The target is the substrate-binding protein of a LysR family transcriptional regulator from Nonomuraea, possibly just one domain of it. The site is a patch of helices and neighboring loops, and the binder is a 113-residue nanobody. Every complex here is a model, and every binding outcome is a prediction drawn from those models rather than a measurement.

Target sequence: MRFADEFLAVVPRRHPLAGRDRAGLAELVEAGVADPGGTCGPLLAEGFEAHGVEWRPAHVVRDVATVLAMADAGITAGVVPAIAAPRPAPPGVVLLPLDPPLHRTVYIRYRSGDDRAALLAEHLAAR

Starting nanobody: QVQLQESGGGLVQPGGSLRLSCAASGTTLGNNAAGWYRQAPGKERELVASIFRSGKTDYAESVEGRFTISRDNVKNTLYLQMNSLKPEDTAMYYCRDYATNSWGQGTQVTVSS

Predicted starting complex, target first:
């Protein structure tokens, strides 16, 4: 099974983009951005560069939780997959769609008849 | 090493003007976003004005129309022109280079009659 997942900007409340409806790709990089690492890094680089924006993160970290914690503390903005974003967002940040949007394809493999994996896939896709 | 040095603060009467400067070294202000923040005693530090590489500017609602952020890329210096100053503008003013998360030491602006 596969589905599309959107990338979101995680923006500290005291940040120049915090009052916007969307986070522009170039402006986000100019204001400093954290990369959650892993499989997200190459996808973000590809997505930003496809829109004419050099991907040059100010921080490269190991996971989404670290990006969220840094942003909540006011250290940096970041980019995370929407599926990994907490609801509600931490009190020190806002979550903004990117402009233009960037997506990734998420793959879930399971054996025919494994209802637990199918239910999980439907839950993640519905988020 | 990144260094940001603010200057131009002082004591001024209501309705007066000041121009703040932020000289940068170890970073190129024109390549990234930069901004001015302020912190009054007992209050949280707040964003006052920002400027992006394109020259696009944003202002806090409380200062829009009175303050102007600008940048001289040759001098690597960020400016804040503050007109029609009010007692509420009294604060320590800091410049910030966002990409390096660098702050200056601050310059005091005091507006009192």
């Amino acid at each position: 099974m596969r589905f599309a997942d959107e990338f979101l900007a995680v923006v500290p409340r005291r940040h120049p983009l915090a009052g916007r409806d969307r986070a522009g790709l170039a402006e986000l990089v100019e204001a400093g951005v954290a990369d959650p690492g892993g499989t997200c890094g190459p996808l973000l680089a590809e997505g930003f560069e496809a829109h004419g924006v050099e991907w040059r993160p100010a921080h490269v970290v190991r996971d989404v939780a670290t990006v969220l914690a840094m942003a909540d503390a006011g250290i940096t903005a970041g980019v995370v997959p929407a599926i990994a974003a907490p609801r509600p967002a931490p009190p020190g940040v806002v979550l903004l769609p990117l402009d233009p949007p960037l997506h990734r394809t998420v793959y879930i493999r399971y054996r025919s008849g494994d209802d637990r994996a199918a239910l999980l896939a439907e839950h993640l896709a519905a988020r | 090493q990144v260094q940001l040095q603010e200057s131009g603060g002082g004591l001024v009467q209501p309705g007066g003007s000041l121009r703040l400067s932020c000289a940068a070294s170890g970073t190129t202000l024109g390549n990234n976003a930069a901004g001015w923040y302020r912190q009054a005693p007992g209050k949280e530090r707040e964003l006052v004005a920002s400027i992006f590489r394109s020259g696009k500017t944003d202002y806090a609602e409380s200062v829009e129309g009175r303050f102007t952020i600008s940048r001289d890329n040759v001098k690597n210096t960020l400016y804040l022109q503050m007109n029609s100053l009010k007692p509420e503008d009294t604060a320590m003013y800091y410049c910030r280079d966002y990409a390096t998360n660098s702050w200056g030491q601050g310059t005091q602006v005091t507006v009192s009659s």

Residues are numbered sequentially along each chain, not by an antibody scheme. Replacements are always in the binder, and each variant is built on and compared with the current lead, initially the starting nanobody.

## Ser50Ile and Arg53Phe

In CDR2, Ser50 rests against target Pro16, while Arg53 lies along target Glu30 and hydrogen-bonds to it through its backbone. Does the Ser50Ile, Arg53Phe variant bind more or less avidly?

Prediction: Less avidly.

No reliable pose emerges. Isoleucine may crowd the proline, or phenylalanine may suit an acidic neighbor poorly.

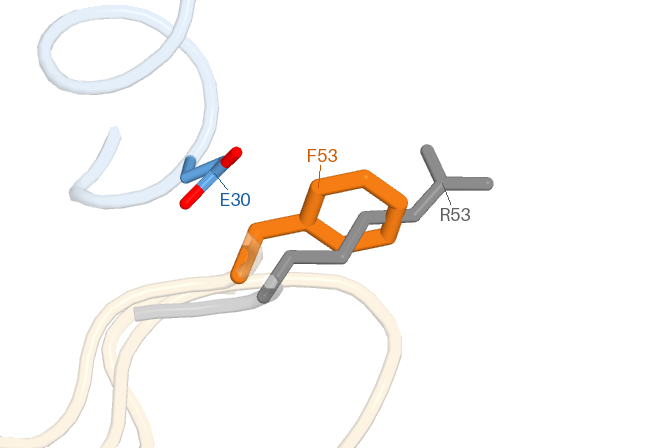
Arg53Phe near Glu30, overlaid on the earlier pose, with the old side chain gray, the new one orange and target residues blue. Throughout, dashed lines are the polar contacts of just the one model drawn; the text goes by what most predictions agree on, which may be fewer bonds.

## Ala33Ile

Ala33 in CDR1 touches target Glu30 and Ala31 and shares a backbone hydrogen bond with Glu30. How does Ala33Ile alter the interaction?

Prediction: The interaction is diminished.

The model cannot place this variant with confidence. Isoleucine branches right beside the backbone, which may be awkward so close to the target helix.

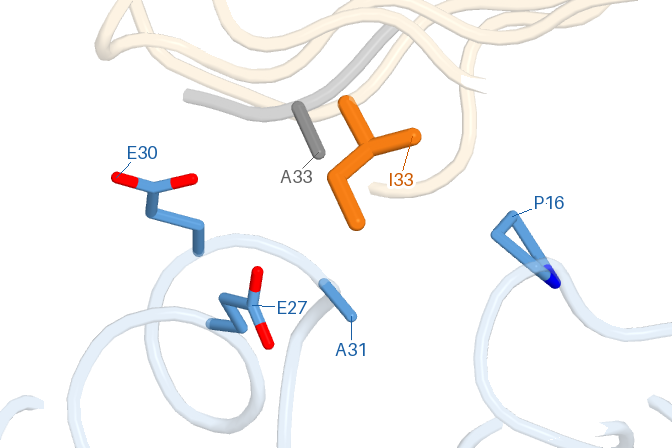
Ala33Ile with target Pro16, Glu27, Glu30 and Ala31.

## Phe52Ser and Tyr98Glu

Phe52 in CDR2 spans target Pro16, Leu17, Glu27 and Glu30, and Tyr98 in CDR3 covers target Pro16 and Ala31. How do Phe52Ser and Tyr98Glu affect recognition?

Prediction: Recognition suffers.

The pose becomes uncertain. Both rings give way to polar groups, probably sacrificing nonpolar packing around the proline.

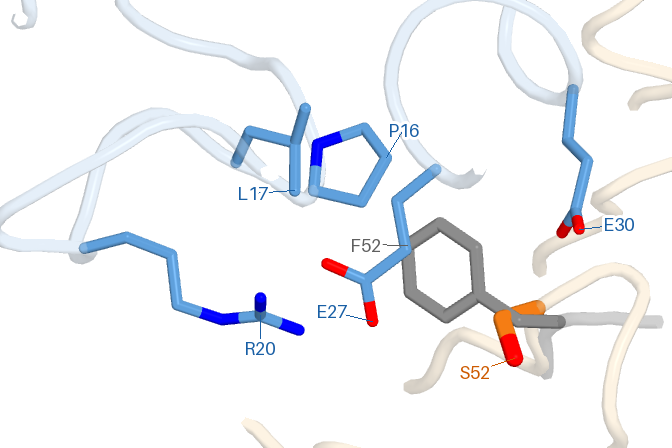
Phe52Ser near target Pro16, Leu17, Glu27 and Glu30, overlaid on the earlier pose.

## Tyr98Phe

Tyr98Phe removes only the hydroxyl from the ring that meets target Pro16 and Ala31. How would the binder fare with it?

Prediction: Likely better, and this variant becomes the current lead.

Phe98 keeps the same partners. The hydroxyl had no evident hydrogen bond to the target, so a purely nonpolar ring may be easier to bury here.

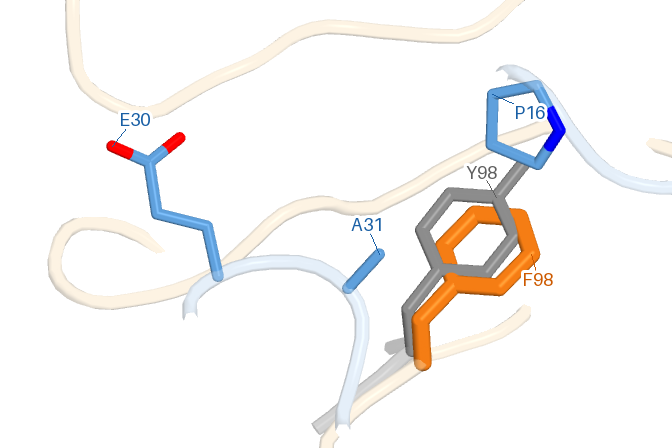
Tyr98Phe with target Pro16, Glu30 and Ala31.

## Phe52Gly

Phe52Gly deletes the side chain lying across target Pro16, Leu17, Glu27 and Glu30. What happens to binding?

Prediction: It likely drops sharply.

No dependable pose remains. Glycine offers nothing in place of the ring and may also loosen CDR2.

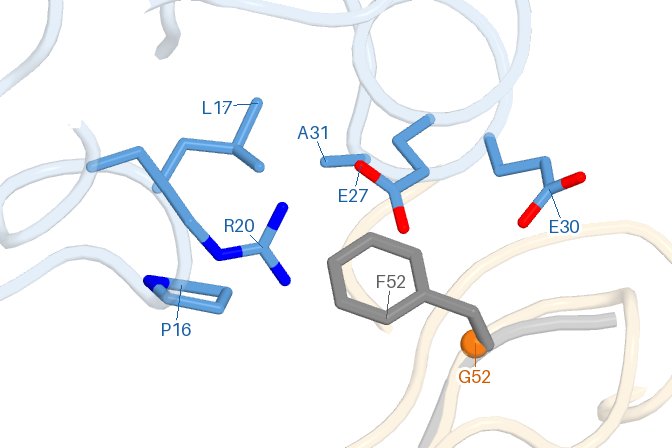
Phe52Gly near target Pro16, Leu17, Glu27 and Glu30, overlaid on the earlier pose.

## Ser50Asn

Ser50Asn puts an amide where the small serine meets target Pro16. Does this variant bind more or less avidly?

Prediction: Much less avidly.

The model finds no convincing arrangement. Space is probably tight, and a proline ring offers the larger polar group no hydrogen bond.

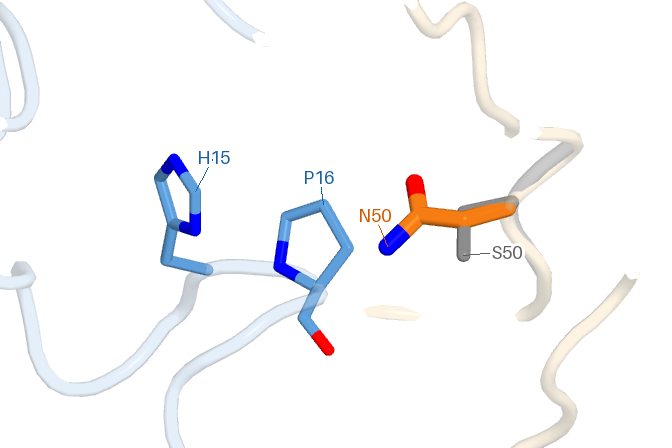
Ser50Asn near target His15 and Pro16, overlaid on the earlier pose.

## Asn32Arg and Phe52Trp

Asn32 in CDR1 hydrogen-bonds to target Arg56, and Phe52 covers the patch around target Pro16 and Leu17. How do Asn32Arg and Phe52Trp alter the interaction?

Prediction: The interaction is greatly diminished.

The placement is unreliable. Trading a hydrogen bond for a positive charge near the target's arginine could be costly, but this variant cannot separate that from the larger ring.

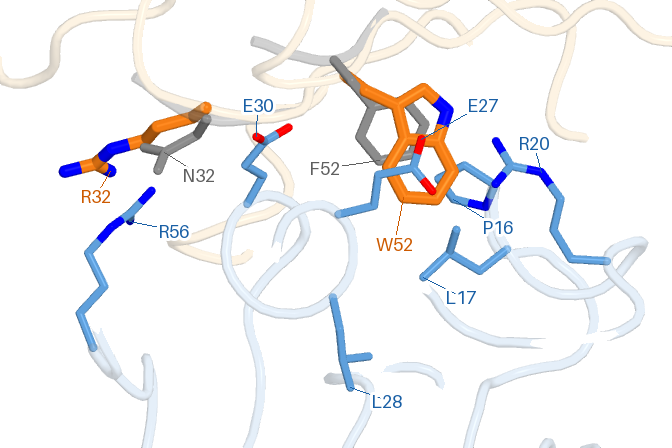
Asn32Arg and Phe52Trp near target Pro16, Leu17, Glu30 and Arg56, overlaid on the earlier pose.

## Phe52Trp and Ala99Arg

Ala99 in CDR3 only grazes target Glu30, Ala31, Gly32 and Ala58. What is the effect on recognition of Ala99Arg together with Phe52Trp, at the ring beside target Pro16 and Leu17?

Prediction: Recognition improves greatly, and both replacements enter the current lead.

Trp52 contacts target Pro16, Leu17, Glu27 and Ala31. Arg99 hydrogen-bonds to the backbone of target Val29 and Arg56, makes a backbone-to-backbone bond with Ala31, and lies against Gly32, Arg56 and Ala58. Binder Asn32 loses its bond to target Arg56. The new network plausibly outweighs that loss and the closeness of two positive charges, though each replacement's share is unresolved.

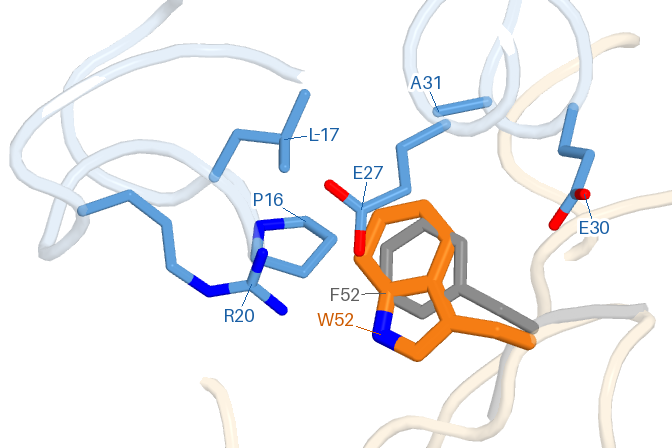
Phe52Trp with target Pro16, Leu17, Glu27, Glu30 and Ala31.

## Ala33Tyr

Ala33 still sits against target Glu30 and Ala31, bonded to the Glu30 backbone. How would the binder fare with Ala33Tyr?

Prediction: Likely far worse than the current lead.

Tyr33 keeps those contacts and reaches target Pro16. However, framework Tyr37 loses its hydrogen bond to target Arg14, framework Leu47 leaves Pro16, and Trp52 shifts from Ala31 to Glu30. The rigid ring seems to pry its neighbors out of place.

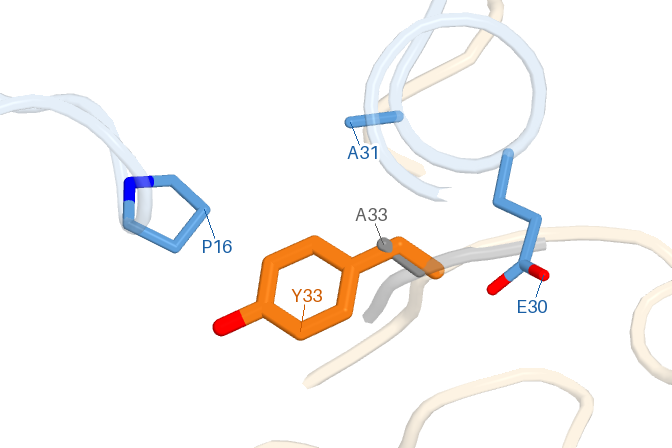
Ala33Tyr with target Pro16, Glu30 and Ala31.

## Lys56Asp

Binder Lys56 in CDR2 sits near the like charge of target Arg20. What happens to binding when Lys56Asp reverses its charge?

Prediction: It likely falls a long way.

No trustworthy pose is found. Aspartate might seem a natural partner for Arg20, but binder Asp58 already fills that role. Target Glu27, which paired with the lysine in the starting design, may repel another acid.

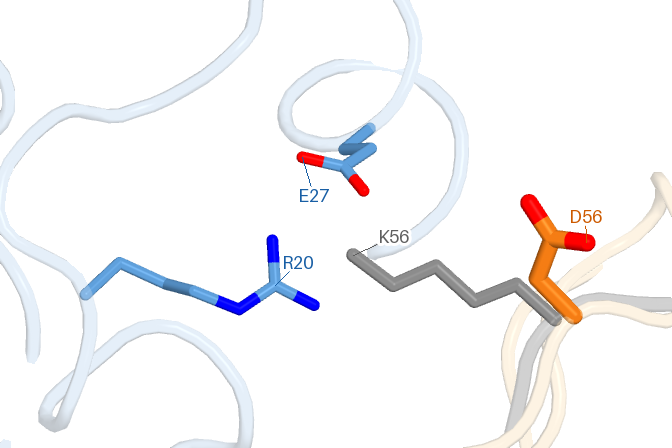
Lys56Asp with target Arg20 and Glu27.

## Phe98Leu and Arg99Ile

Phe98 covers target Pro16 and Ala31, while Arg99 bonds to the target backbone at Val29, Ala31 and Arg56. Does the Phe98Leu, Arg99Ile variant bind more or less avidly?

Prediction: Far less avidly.

The pose is left in doubt. Leucine lacks the flat ring and isoleucine has no side-chain hydrogen bond donors, so either could be responsible.

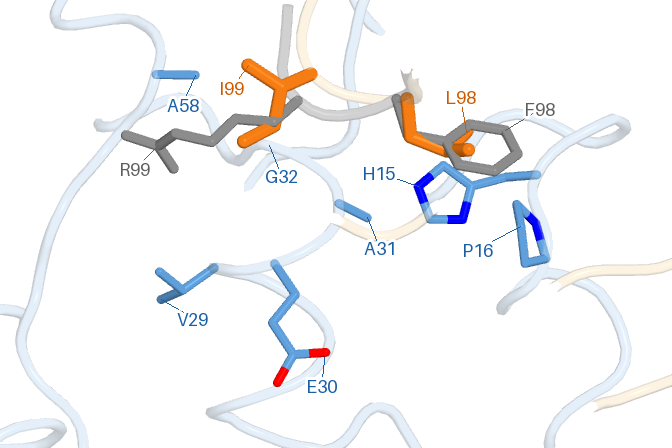
Phe98Leu and Arg99Ile with target Pro16, Val29, Ala31, Gly32 and Ala58.

## Arg99Ser

Arg99Ser alone shortens the side chain that reaches the backbone of target Val29 and Arg56. How does it alter the interaction?

Prediction: The interaction is greatly diminished.

Ser99 merely brushes the target, and binder Arg96 loses its bond to the backbone of target Gly74. Binder Asn32 regains its bond to target Arg56, and Tyr37 and Trp52 add packing, apparently without compensating. Arginine's reach and hydrogen bonds seem central to the lead.

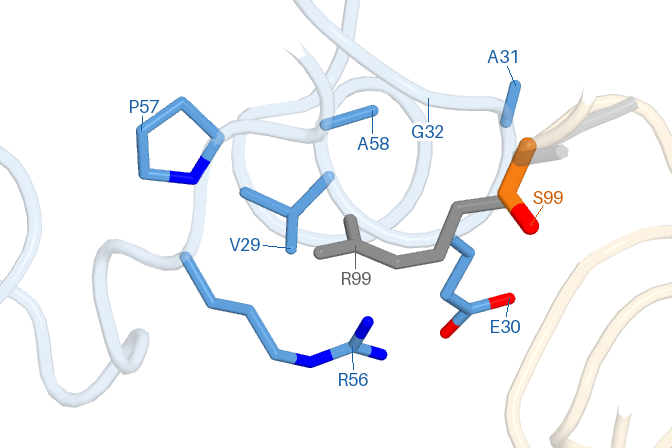
Arg99Ser with target Val29, Ala31, Gly32, Arg56 and Ala58.

## Ser50Asp and Asn101His

Ser50 touches target Pro16, and Asn101 in CDR3 leans on target Ile75. How do Ser50Asp and Asn101His affect recognition?

Prediction: Recognition suffers badly.

The model settles on no clear pose. A buried charge beside the proline is a plausible cause, given how asparagine fared there, but the histidine may contribute.

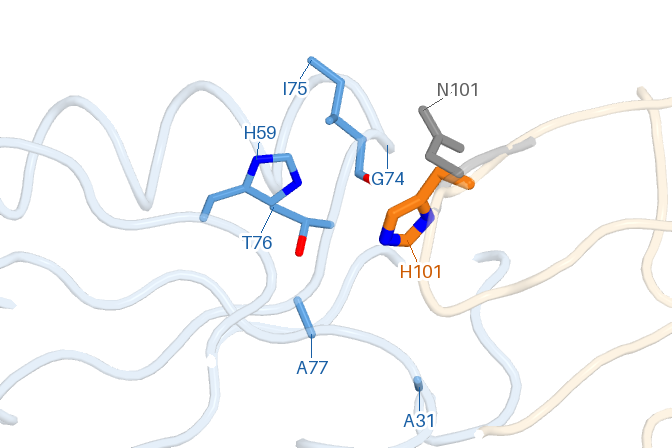
Asn101His near target Gly74, Ile75 and Thr76, overlaid on the earlier pose.

## Ala33Leu

Ala33Leu lengthens the small residue that contacts target Glu30 and Ala31. How would the binder fare with it?

Prediction: Likely better, making this the current lead.

Leu33 nestles against target Pro16 and Ala31, giving up the backbone bond to Glu30. Binder Leu47 gains target His15, Arg96 bonds to the backbone of target Ile75, and Trp52 trades Pro16 for Glu30, which Arg53 no longer packs against. Leucine branches farther out than isoleucine and is slimmer than tyrosine, so it may fill the space without wedging it open.

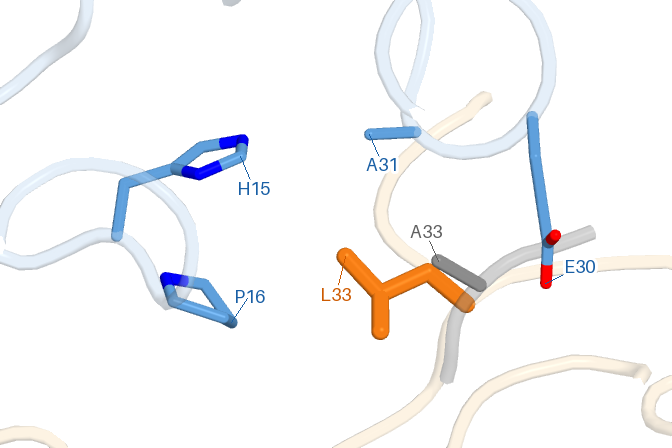
Ala33Leu with target His15, Pro16, Glu30 and Ala31.

## Arg53Ser and Lys56Arg

Arg53 holds target Glu30 through a backbone hydrogen bond, and Lys56 remains near target Arg20. What happens to binding with Arg53Ser and Lys56Arg?

Prediction: It likely stays put, and the lead is unchanged.

Ser53 keeps the backbone bond and adds another to Glu30. The binder's new Arg56 forms a salt bridge with target Glu27 but stays close to Arg20. Exposed polar contacts compete with water, which may limit their value.

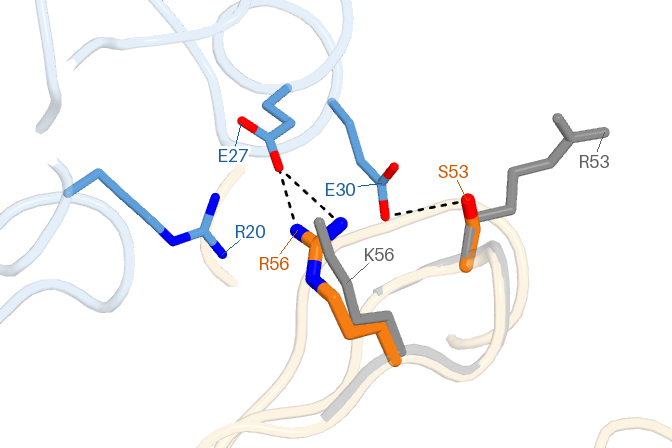
Arg53Ser and Lys56Arg with target Arg20, Glu27 and Glu30.

## Asn32Tyr and Arg99Asn

Asn32 now just skims target Glu30, while Arg99 bonds to target Val29, Ala31 and Arg56. Does the Asn32Tyr, Arg99Asn variant bind more or less avidly?

Prediction: Less avidly.

Tyr32 stays peripheral, and Asn99 makes only glancing contact with target Ala31, Gly32 and Ala58. The missing arginine bonds are the likelier cause, as with serine.

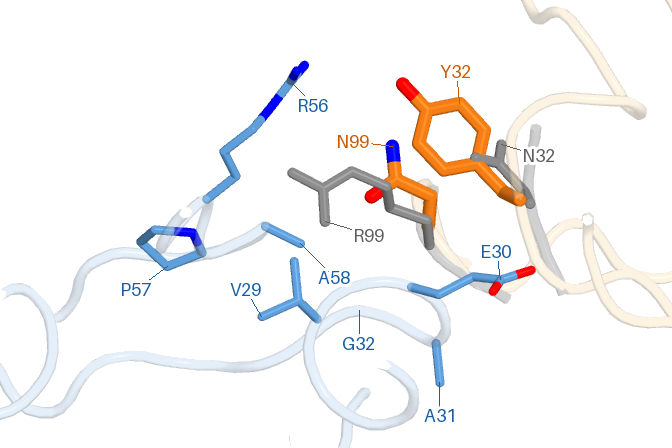
Asn32Tyr and Arg99Asn with target Val29, Glu30, Ala31, Arg56 and Ala58.

## Asn32Arg

Asn32Arg now comes alone, at a residue in light contact with target Glu30. How does it alter the interaction?

Prediction: It leaves the interaction essentially unaltered, so the lead stays.

Arg32 also hardly meets Glu30. When this replacement appeared earlier, Asn32 had a hydrogen bond to lose, which may explain the different outcome.

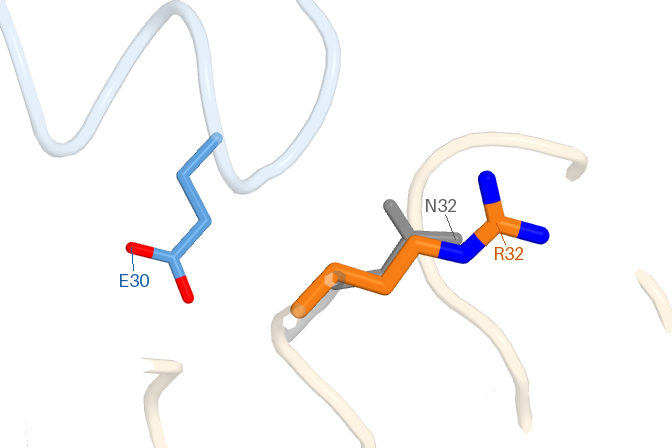
Asn32Arg with target Glu30.

## Lys56Arg

Lys56Arg by itself keeps a positive charge near target Arg20. How does it affect recognition?

Prediction: Recognition looks essentially the same, and the lead stands.

The salt bridge to target Glu27 forms again, perhaps offset by repulsion from Arg20. The result also suggests that Arg53Ser was roughly neutral.

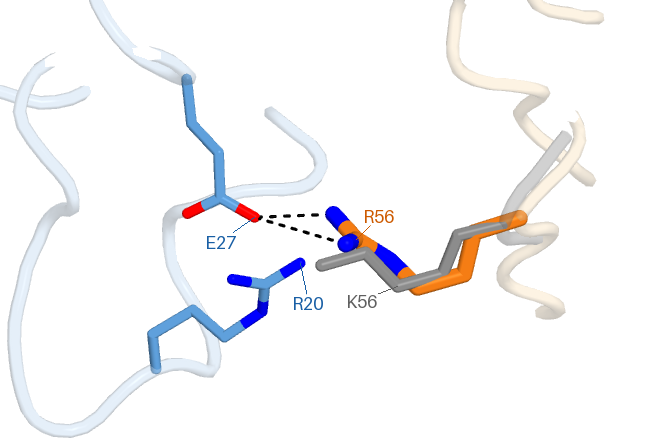
Lys56Arg with target Arg20 and Glu27.

## What this target wants

The best design carries Ala33Leu, Phe52Trp, Tyr98Phe and Ala99Arg. It is predicted to bind far better than the starting nanobody, with a confidently modeled interface.

Final sequence: QVQLQESGGGLVQPGGSLRLSCAASGTTLGNNLAGWYRQAPGKERELVASIWRSGKTDYAESVEGRFTISRDNVKNTLYLQMNSLKPEDTAMYYCRDFRTNSWGQGTQVTVSS

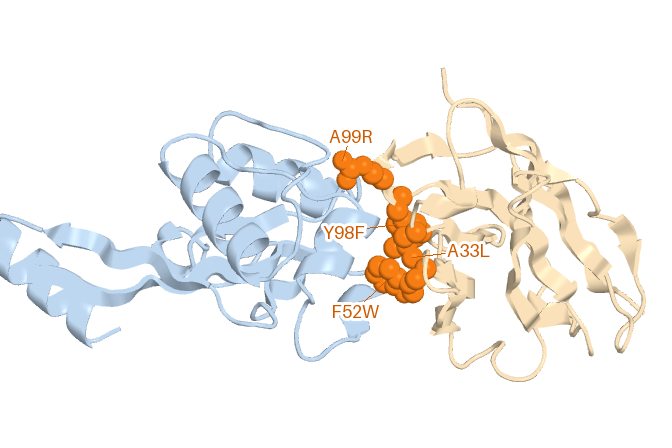
The final complex, with the target pale blue, the binder pale orange and side chains that differ from the start as orange spheres.

The predictions favor a fitted nonpolar cluster over target Pro16, Leu17 and Ala31: leucine at binder position 33, a large aromatic at 52, phenylalanine at 98 and a small serine at 50. Beside it, they favor arginine at 99, long enough to hydrogen-bond to the backbone of target Val29 and Arg56.

Polar contacts, present but never tested individually, line the rim. Binder Tyr37, Glu44 and Arg45 hold target Arg14, Asp58 pairs with target Arg20, and Arg96 bonds to the backbone of target Gly74 and Ile75. Binder position 56 accepts lysine or arginine, and in the final setting 32 tolerates arginine and 53 apparently serine.

The predictions argue against enlarging Ser50, stripping the ring from 52, shortening Arg99, putting an acid at 56, or filling 33 with isoleucine or tyrosine.